Tuning a nanobody against the excisionase from Chroococcidiopsis

The target is the Chroococcidiopsis excisionase: MKTANRFQEGDRLLPIEIAKTELEAKLGVGWSRKSIKRKIDQGCPFAWKQGIHYIQIGNKLASVNVDAILRELV

The starting binder is a nanobody, numbered sequentially along its chain: EVQLQASGGGLVQAGGSLRLSCAASRSLSDFRYTGWYRQAPGKQRELVASISSDGSTNYPDSVKGRFAISRDNAENTVYLQMNSLKPEDTAVYYCNTVGLDYRAFWGQGTQVTVSS

Predicted starting complex, target first:
Amino acid sequence: MKTANRFQEGDRLLPIEIAKTELEAKLGVGWSRKSIKRKIDQGCPFAWKQGIHYIQIGNKLASVNVDAILRELV
Amino acid sequence: EVQLQASGGGLVQAGGSLRLSCAASRSLSDFRYTGWYRQAPGKQRELVASISSDGSTNYPDSVKGRFAISRDNAENTVYLQMNSLKPEDTAVYYCNTVGLDYRAFWGQGTQVTVSS
């Protein structure tokens, strides 16, 4: 069972703009709000799950769990 | 580390009310925000209310006007008042906190069941 698909205690929920900075520093370009939303919509490069990898309020992406995202990719 | 104790769930008829409580092991003013989420069987966990350190609140349209989040800083407790409950509100409800370092901690779930 992959732990990357669970919200773990102490995982960080970062506002998108702060998350972009950290994710691009580790992974390279492509982590803007629009890019993240596109990845979620397409289900790439992993199966994105609300309440694990991101939090949405209505139709707006509010924050992301950067630790869960990094566990999927690194 | 933050400990959260959620309580107040139960069975209630449609149109009824419940009040959930979330007692934190630390001062609520130490957190960026505290929130309530719910997860129904077969659905993803969704935010239903949040309250920030300055007292600002946020709700999705599905509960706006029916749910109210509040806090008691003296008791380190956050509340969710749920009014005009519908069968669609049936879910496990979880509270969380997000600290200054953005780390999130979760309470145990409390079941809310709304019968028709």
């Amino acid at each position: 069972m992959k732990t990357a698909n669970r919200f773990q205690e102490g995982d960080r929920l970062l506002p998108i703009e702060i998350a972009k900075t950290e994710l691009e520093a580790k992974l390279g370009v492509g982590w803007s709000r629009k890019s993240i939303k596109r990845k979620i919509d397409q289900g790439c490069p992993f199966a994105w799950k609300q309440g694990i990898h991101y939090i949405q309020i209505g139709n707006k992406l509010a924050s992301v769990n950067v630790d869960a995202i990094l566990r999927e990719l690194v | 580390e933050v400990q959260l104790q959620a309580s107040g769930g139960g069975l209630v008829q449609a149109g009824g009310s419940l009040r959930l409580s979330c007692a934190a092991s630390r001062s609520l003013s130490d957190f960026r925000y505290t929130g309530w989420y719910r997860q129904a069987p077969g659905k993803q966990r969704e935010l239903v209310a949040s309250i920030s350190s300055d007292g600002s609140t946020n709700y999705p349209d599905s509960v706006k006007g029916r749910f109210a989040i509040s806090r008691d800083n003296a008791e380190n407790t956050v509340y969710l008042q749920m009014n005009s409950l519908k069968p669609e509100d049936t879910a496990v409800y979880y509270c969380n906190t997000v600290g200054l370092d953005y780390r999130a901690f979760w309470g145990q779930g409390t079941q809310v069941t709304v019968s028709s």

Every structure and binding outcome here comes from computation, not from measurement.

Variant 1. Does A104V raise predicted binding? Prediction: It doesn't; it lowers it. In the starting design, A104 of the binder's CDR3 loop rests against target F7 and L13 and forms backbone hydrogen bonds with target G10 and D11. With valine, the model finds no reliable bound arrangement. Backbone pairing holds two chains close together, so a branched side chain probably lacks room.

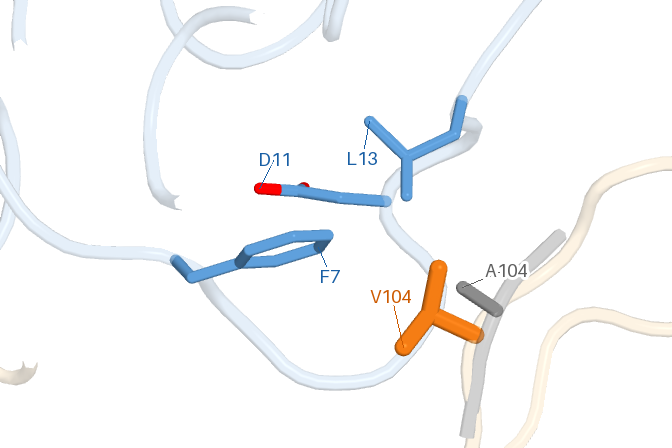
A104V near target F7, D11 and L13, with the old side chain in gray, the new one in orange and target residues in blue. Dashes in these pictures mark polar contacts in a single prediction; the text counts only contacts that most of the models share.

Variant 2. How does D101E/Y102K alter the interaction between binder and target? Prediction: The interaction is greatly diminished. Within CDR3, D101 only grazes target R12, but Y102 pairs its backbone with target L13 and lies against L13, L14, P15 and I18. The variant has no dependable pose. A charged lysine seems ill suited to that nonpolar patch, though the two mutations cannot be judged separately.

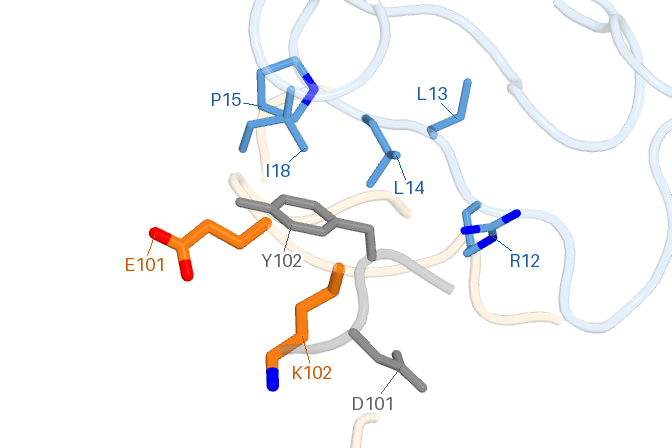
D101E/Y102K beside target R12, L13, L14, P15 and I18.

Variant 3. If the binder carried S52W, would its modelled binding get stronger? Prediction: Yes, much stronger. The serine, in CDR2, has no lasting contact with the target, whereas tryptophan reaches target L13, I55 and I57. Its broad ring likely buries hydrophobic strand surface that serine cannot cover.

The binder also shifts. Its Y33 gains contact with target L13 and I55, its Y37 moves from target I55 to F7, and its Q44 lets go of target K49 and Q50. This variant becomes the current lead.

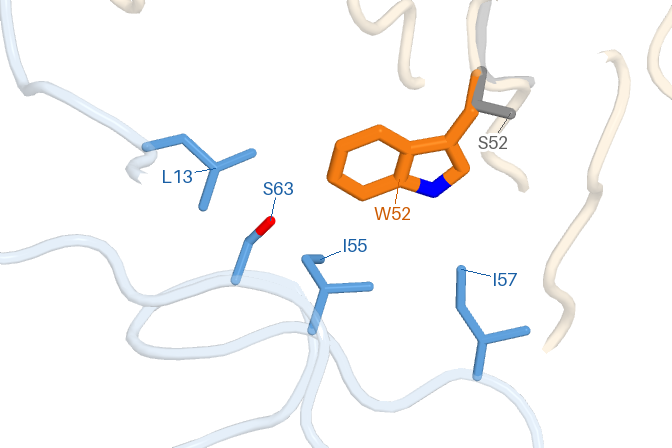
S52W with target L13, I55, I57 and S63, the old binder superimposed on the new pose.

Variant 4. Does Y102M/A104R favour binding or disfavour it? Prediction: It strongly disfavours it. In the current lead, Y102 covers target L14, P15 and I18, A104 touches target F7, and both hydrogen-bond to the target's backbone. The variant cannot be placed with confidence. Methionine gives up a rigid ring and arginine brings bulk and charge to a seemingly tight site, so either could be responsible.

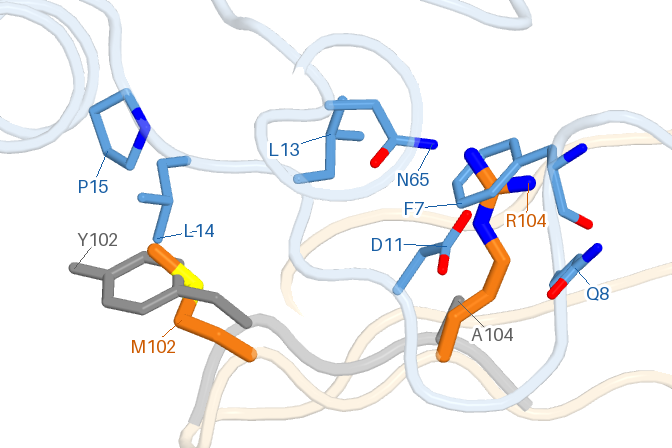
Y102M/A104R overlaid on the lead's pose, near target F7, D11, L13, L14 and P15.

Variant 5. Is R32P/W52S expected to raise binding? Prediction: No, it lowers it sharply, and the pose becomes uncertain. Returning to serine removes the ring that lies on target L13, I55 and I57, which plausibly explains much of the loss. The binder's R32 has no stable target contact, but proline restricts the backbone and might also distort CDR1.

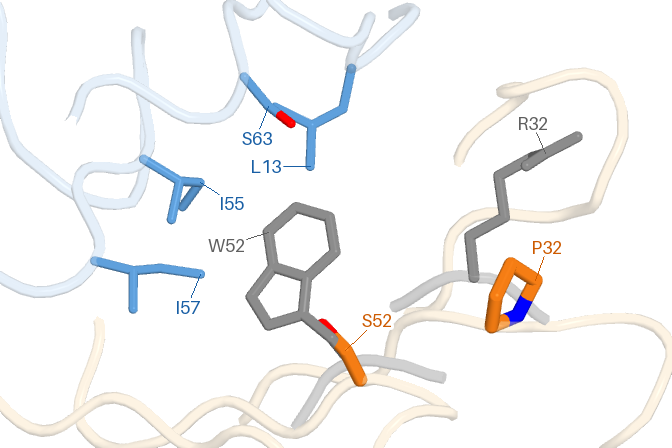
R32P/W52S overlaid on the lead's pose, with target L13, I55, I57 and S63.

Variant 6. What does A104F/F105L do to the modelled interaction? Prediction: It weakens it severely, leaving no trustworthy pose. The binder's F105 only brushes target E9, so it has little direct contact to lose. Crowding at A104, beside target F7, G10 and D11, is the likelier cause given the valine result, although this pair does not isolate it.

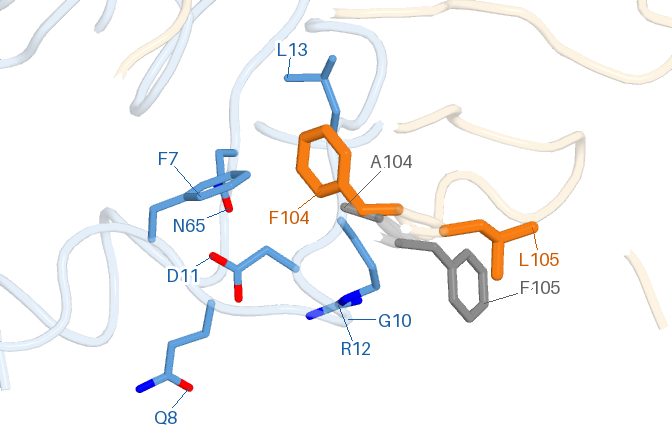
A104F/F105L among target F7, Q8, G10, D11, R12 and L13.

Variant 7. With W52F/Y102G, would the binder be expected to hold the target more tightly? Prediction: No, much more loosely. Phenylalanine offers target L13, I55 and I57 a smaller ring, and glycine leaves no side chain to cover target L14, P15 and I18. No convincing complex emerges. Both mutations shrink the binder's packing surface, and their shares of the loss are unknown.

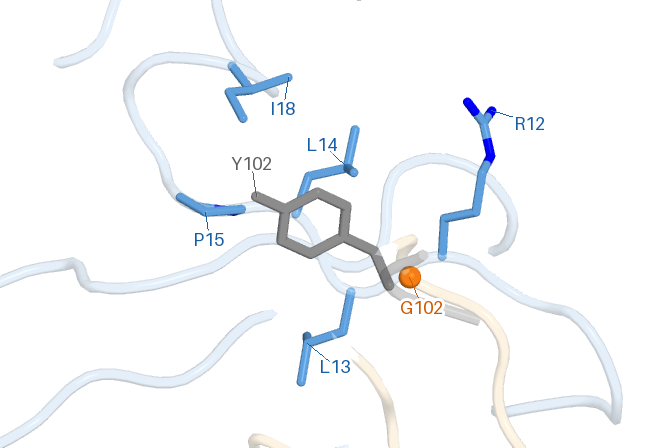
Y102G from this variant, overlaid on the lead's pose, with target R12, L13, L14, P15 and I18.

Variant 8. Does Y102G alone favour binding or disfavour it? Prediction: It heavily disfavours it, again without a reliable pose. Glycine could in principle keep the backbone hydrogen bond to target L13, but it loses the ring's contacts with target L14, P15 and I18 and probably loosens CDR3. Since this mutation suffices for a large loss, variant 7 says little about W52F.

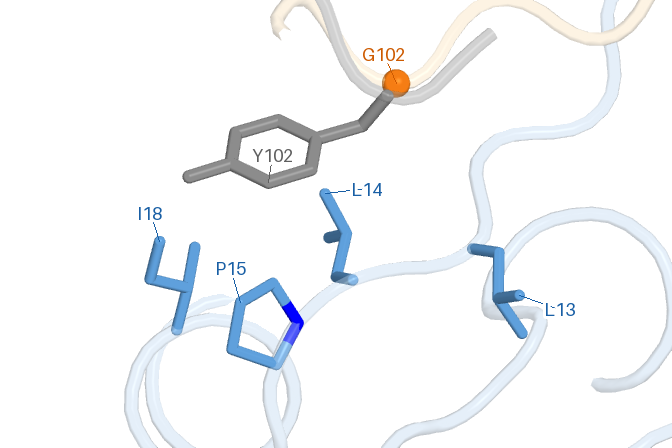
Y102G overlaid on the lead's pose, facing target L13, L14, P15 and I18.

Variant 9. Does Y102G/A104V improve predicted binding? Prediction: It doesn't; binding falls steeply. The model cannot settle on a bound arrangement. Each mutation has been unfavourable alone, and extra bulk beside target F7 apparently cannot replace the ring lost from target L14, P15 and I18, which form a separate patch.

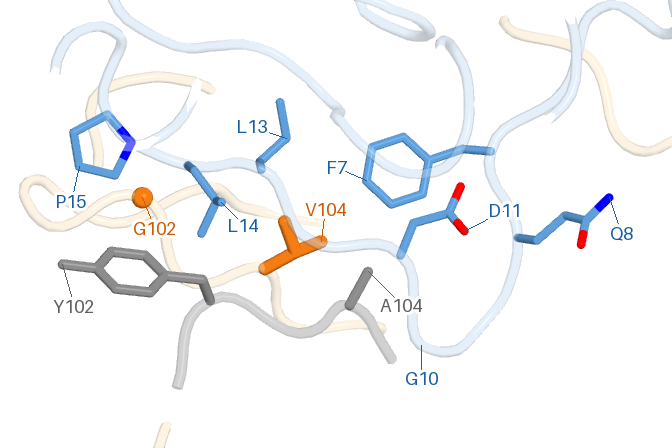
Y102G/A104V near target F7, G10, D11, L13, L14 and P15.

Variant 10. How does W52Y/R103Y change the computed interaction? Prediction: The interaction is much reduced, and the binder's placement is unclear. In the current lead, R103 of CDR3 hydrogen-bonds to the backbone of target G10 and lies along G10 and R12. Tyrosine there may be unable to reproduce that bond, while at binder position 52 it offers a smaller, more polar ring to target L13, I55 and I57. Either change could account for the result.

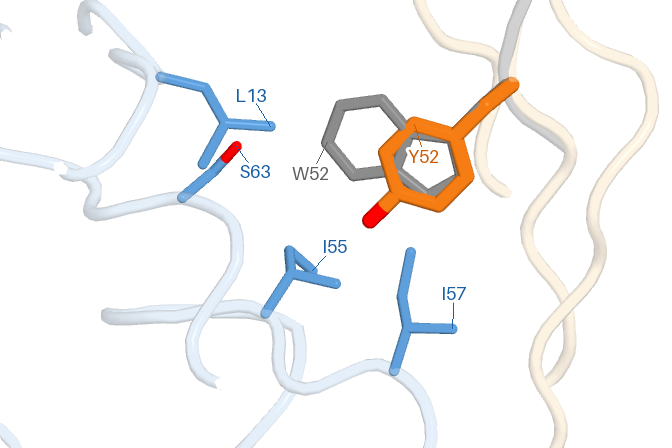
W52Y from this variant, overlaid on the lead's pose, with target L13, I55, I57 and S63.

Variant 11. If the binder carried Y102W, would its predicted binding strengthen? Prediction: No, it would weaken considerably. Tryptophan keeps the backbone bond to target L13 and the contacts with L14 and P15, but misses I18 on the target's helix. A larger ring need not cover more surface, and its shape may fit this patch poorly. One lost contact does not fully explain so large a drop.

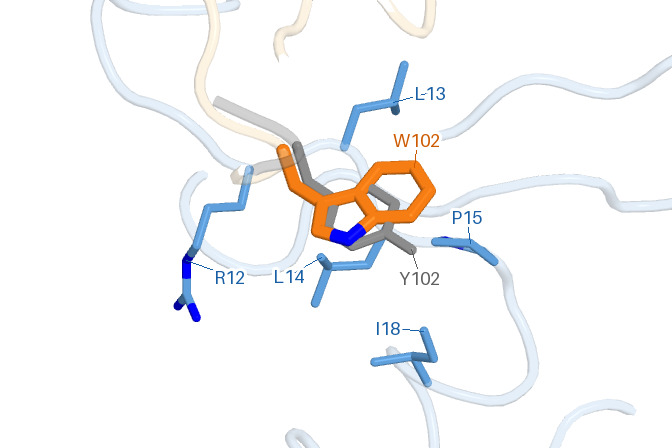
Y102W beside target R12, L13, L14, P15 and I18.

Variant 12. Is Y102H favourable or unfavourable for binding? Prediction: Unfavourable. Histidine also preserves the bond to target L13 and the packing on L14 and P15, and it too misses I18. The binder's R32 gains a contact with target P15, apparently too little to compensate. The smaller, more polar ring seems a poorer cover for this hydrophobic surface.

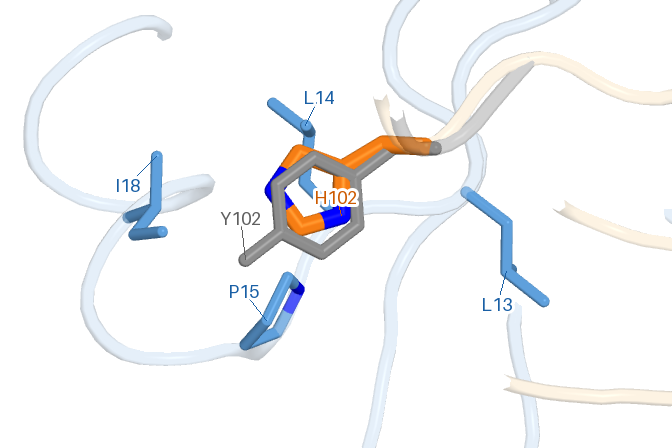
Y102H against target L13, L14, P15 and I18.

Variant 13. Does R103M raise modelled binding? Prediction: No, it lowers it markedly, and no dependable pose remains. The binder's R103 sits close to target R12, so removing one of two positive charges might look attractive. Methionine, however, cannot donate the side-chain hydrogen bond to the backbone of target G10. That bond, with arginine's packing on G10 and R12, appears to outweigh any repulsion.

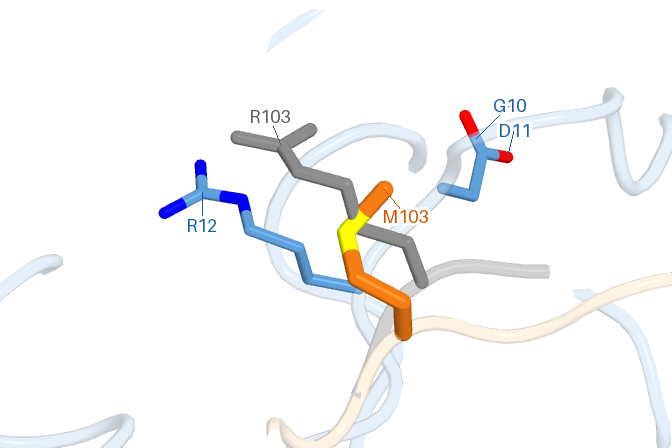
R103M next to target G10, D11 and R12.

Variant 14. How does S56T/F105H affect the predicted interaction? Prediction: The interaction is enhanced. In CDR2, S56 only skims target I57, while threonine, with its extra methyl group, packs against it. In CDR3, histidine forms a hydrogen bond to target E9, an acidic loop residue that phenylalanine scarcely touches. Both changes suit their neighbours chemically, but neither can be credited alone. The pair joins S52W in the current lead.

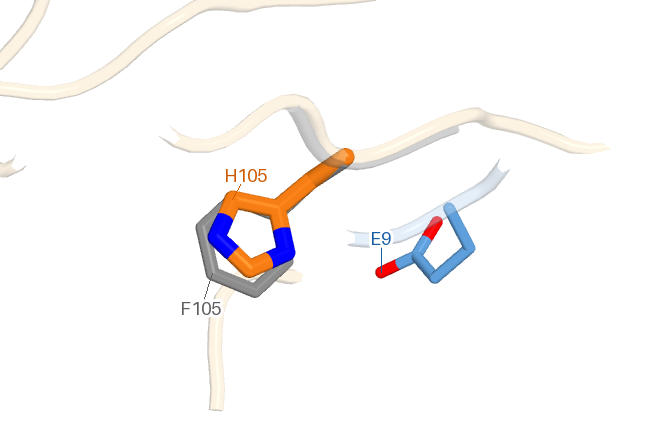
F105H from this variant, with target E9.

Variant 15. Would Y33K make the computed binding stronger? Prediction: No, it would become much weaker. Y33, in CDR1, spans target L13 and I55, and lysine keeps only L13. Framework contacts also disappear, between binder Y37 and target I52 and between binder R45 and target N5. Replacing a flat ring with a flexible, charged chain on this hydrophobic surface may unsettle the wider interface.

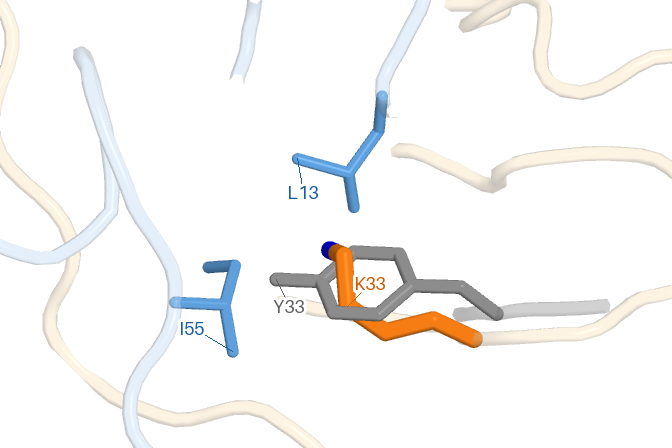
Y33K with target L13 and I55.

Variant 16. Does T56M/V98W favour binding or disfavour it? Prediction: It disfavours it by a wide margin. The binder's T56 rests on target I57, and V98 of CDR3 rests on target L13. Both replacements are hydrophobic but larger, and the model gives no credible complex. Tryptophan may overfill the space beside L13, though a cost from methionine cannot be excluded.

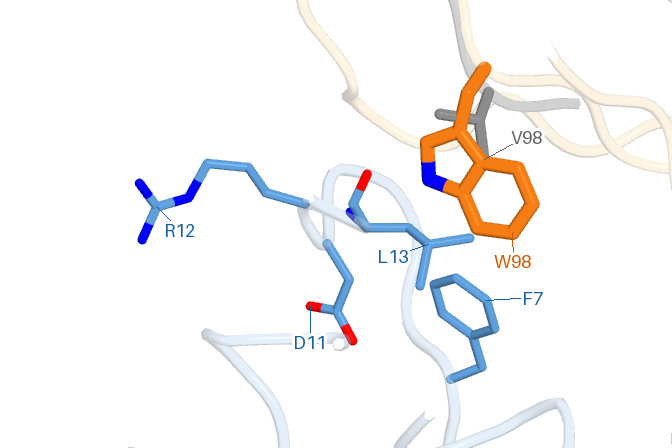
V98W from this variant, near target F7, D11, R12 and L13.

Variant 17. Does Y102L raise predicted binding? Prediction: It doesn't; it lowers it. Leucine holds the backbone bond to target L13 and still meets L14 and P15, but like tryptophan and histidine it does not touch I18. Hydrophobic character alone seems insufficient here, and tyrosine's reach and shape probably matter too.

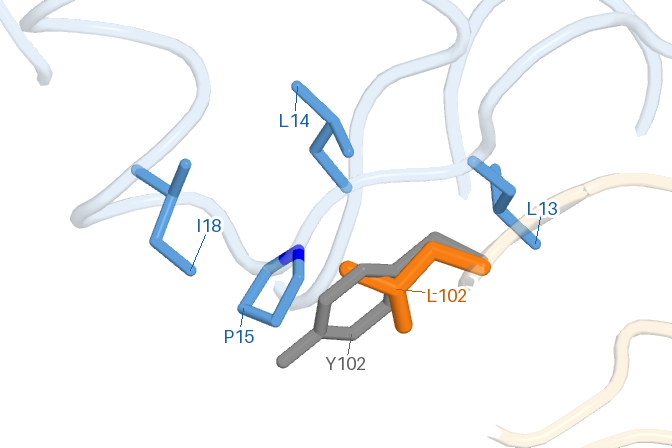
Y102L facing target L13, L14, P15 and I18.

The best design overall is variant 14, which carries S52W/S56T/F105H and is predicted to bind far better than the start, with a confidently modelled interface: EVQLQASGGGLVQAGGSLRLSCAASRSLSDFRYTGWYRQAPGKQRELVASIWSDGTTNYPDSVKGRFAISRDNAENTVYLQMNSLKPEDTAVYYCNTVGLDYRAHWGQGTQVTVSS

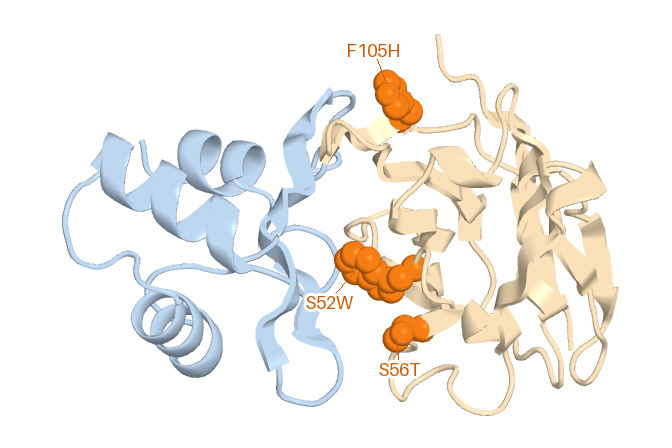
The final complex, with the target in pale blue, the binder in pale orange and side chains that differ from the start as orange spheres.

What does this target want from a binder? The predictions favour a CDR3 that pairs its backbone with the target's strand at G10, D11 and L13. Along that loop, they favour tyrosine at 102 to cover target L14, P15 and I18, arginine at 103 to bond with target G10, and a small alanine at 104 beside target F7. The binder's W106, unchanged throughout, adds packing and hydrogen bonds at target F7 and E9.

They also favour aromatic cover for the target's hydrophobic L13, I55 and I57, supplied by binder W52 and Y33, with a compact V98 alongside. Threonine at binder position 56, against target I57, and histidine at 105, bonded to target E9, are favoured as a pair.

The predictions argue against enlarging binder A104, placing lysine at 33, or giving up W52. They also warn against removing R103 merely because a like charge is nearby, and against replacing Y102, where no alternative tried matches tyrosine.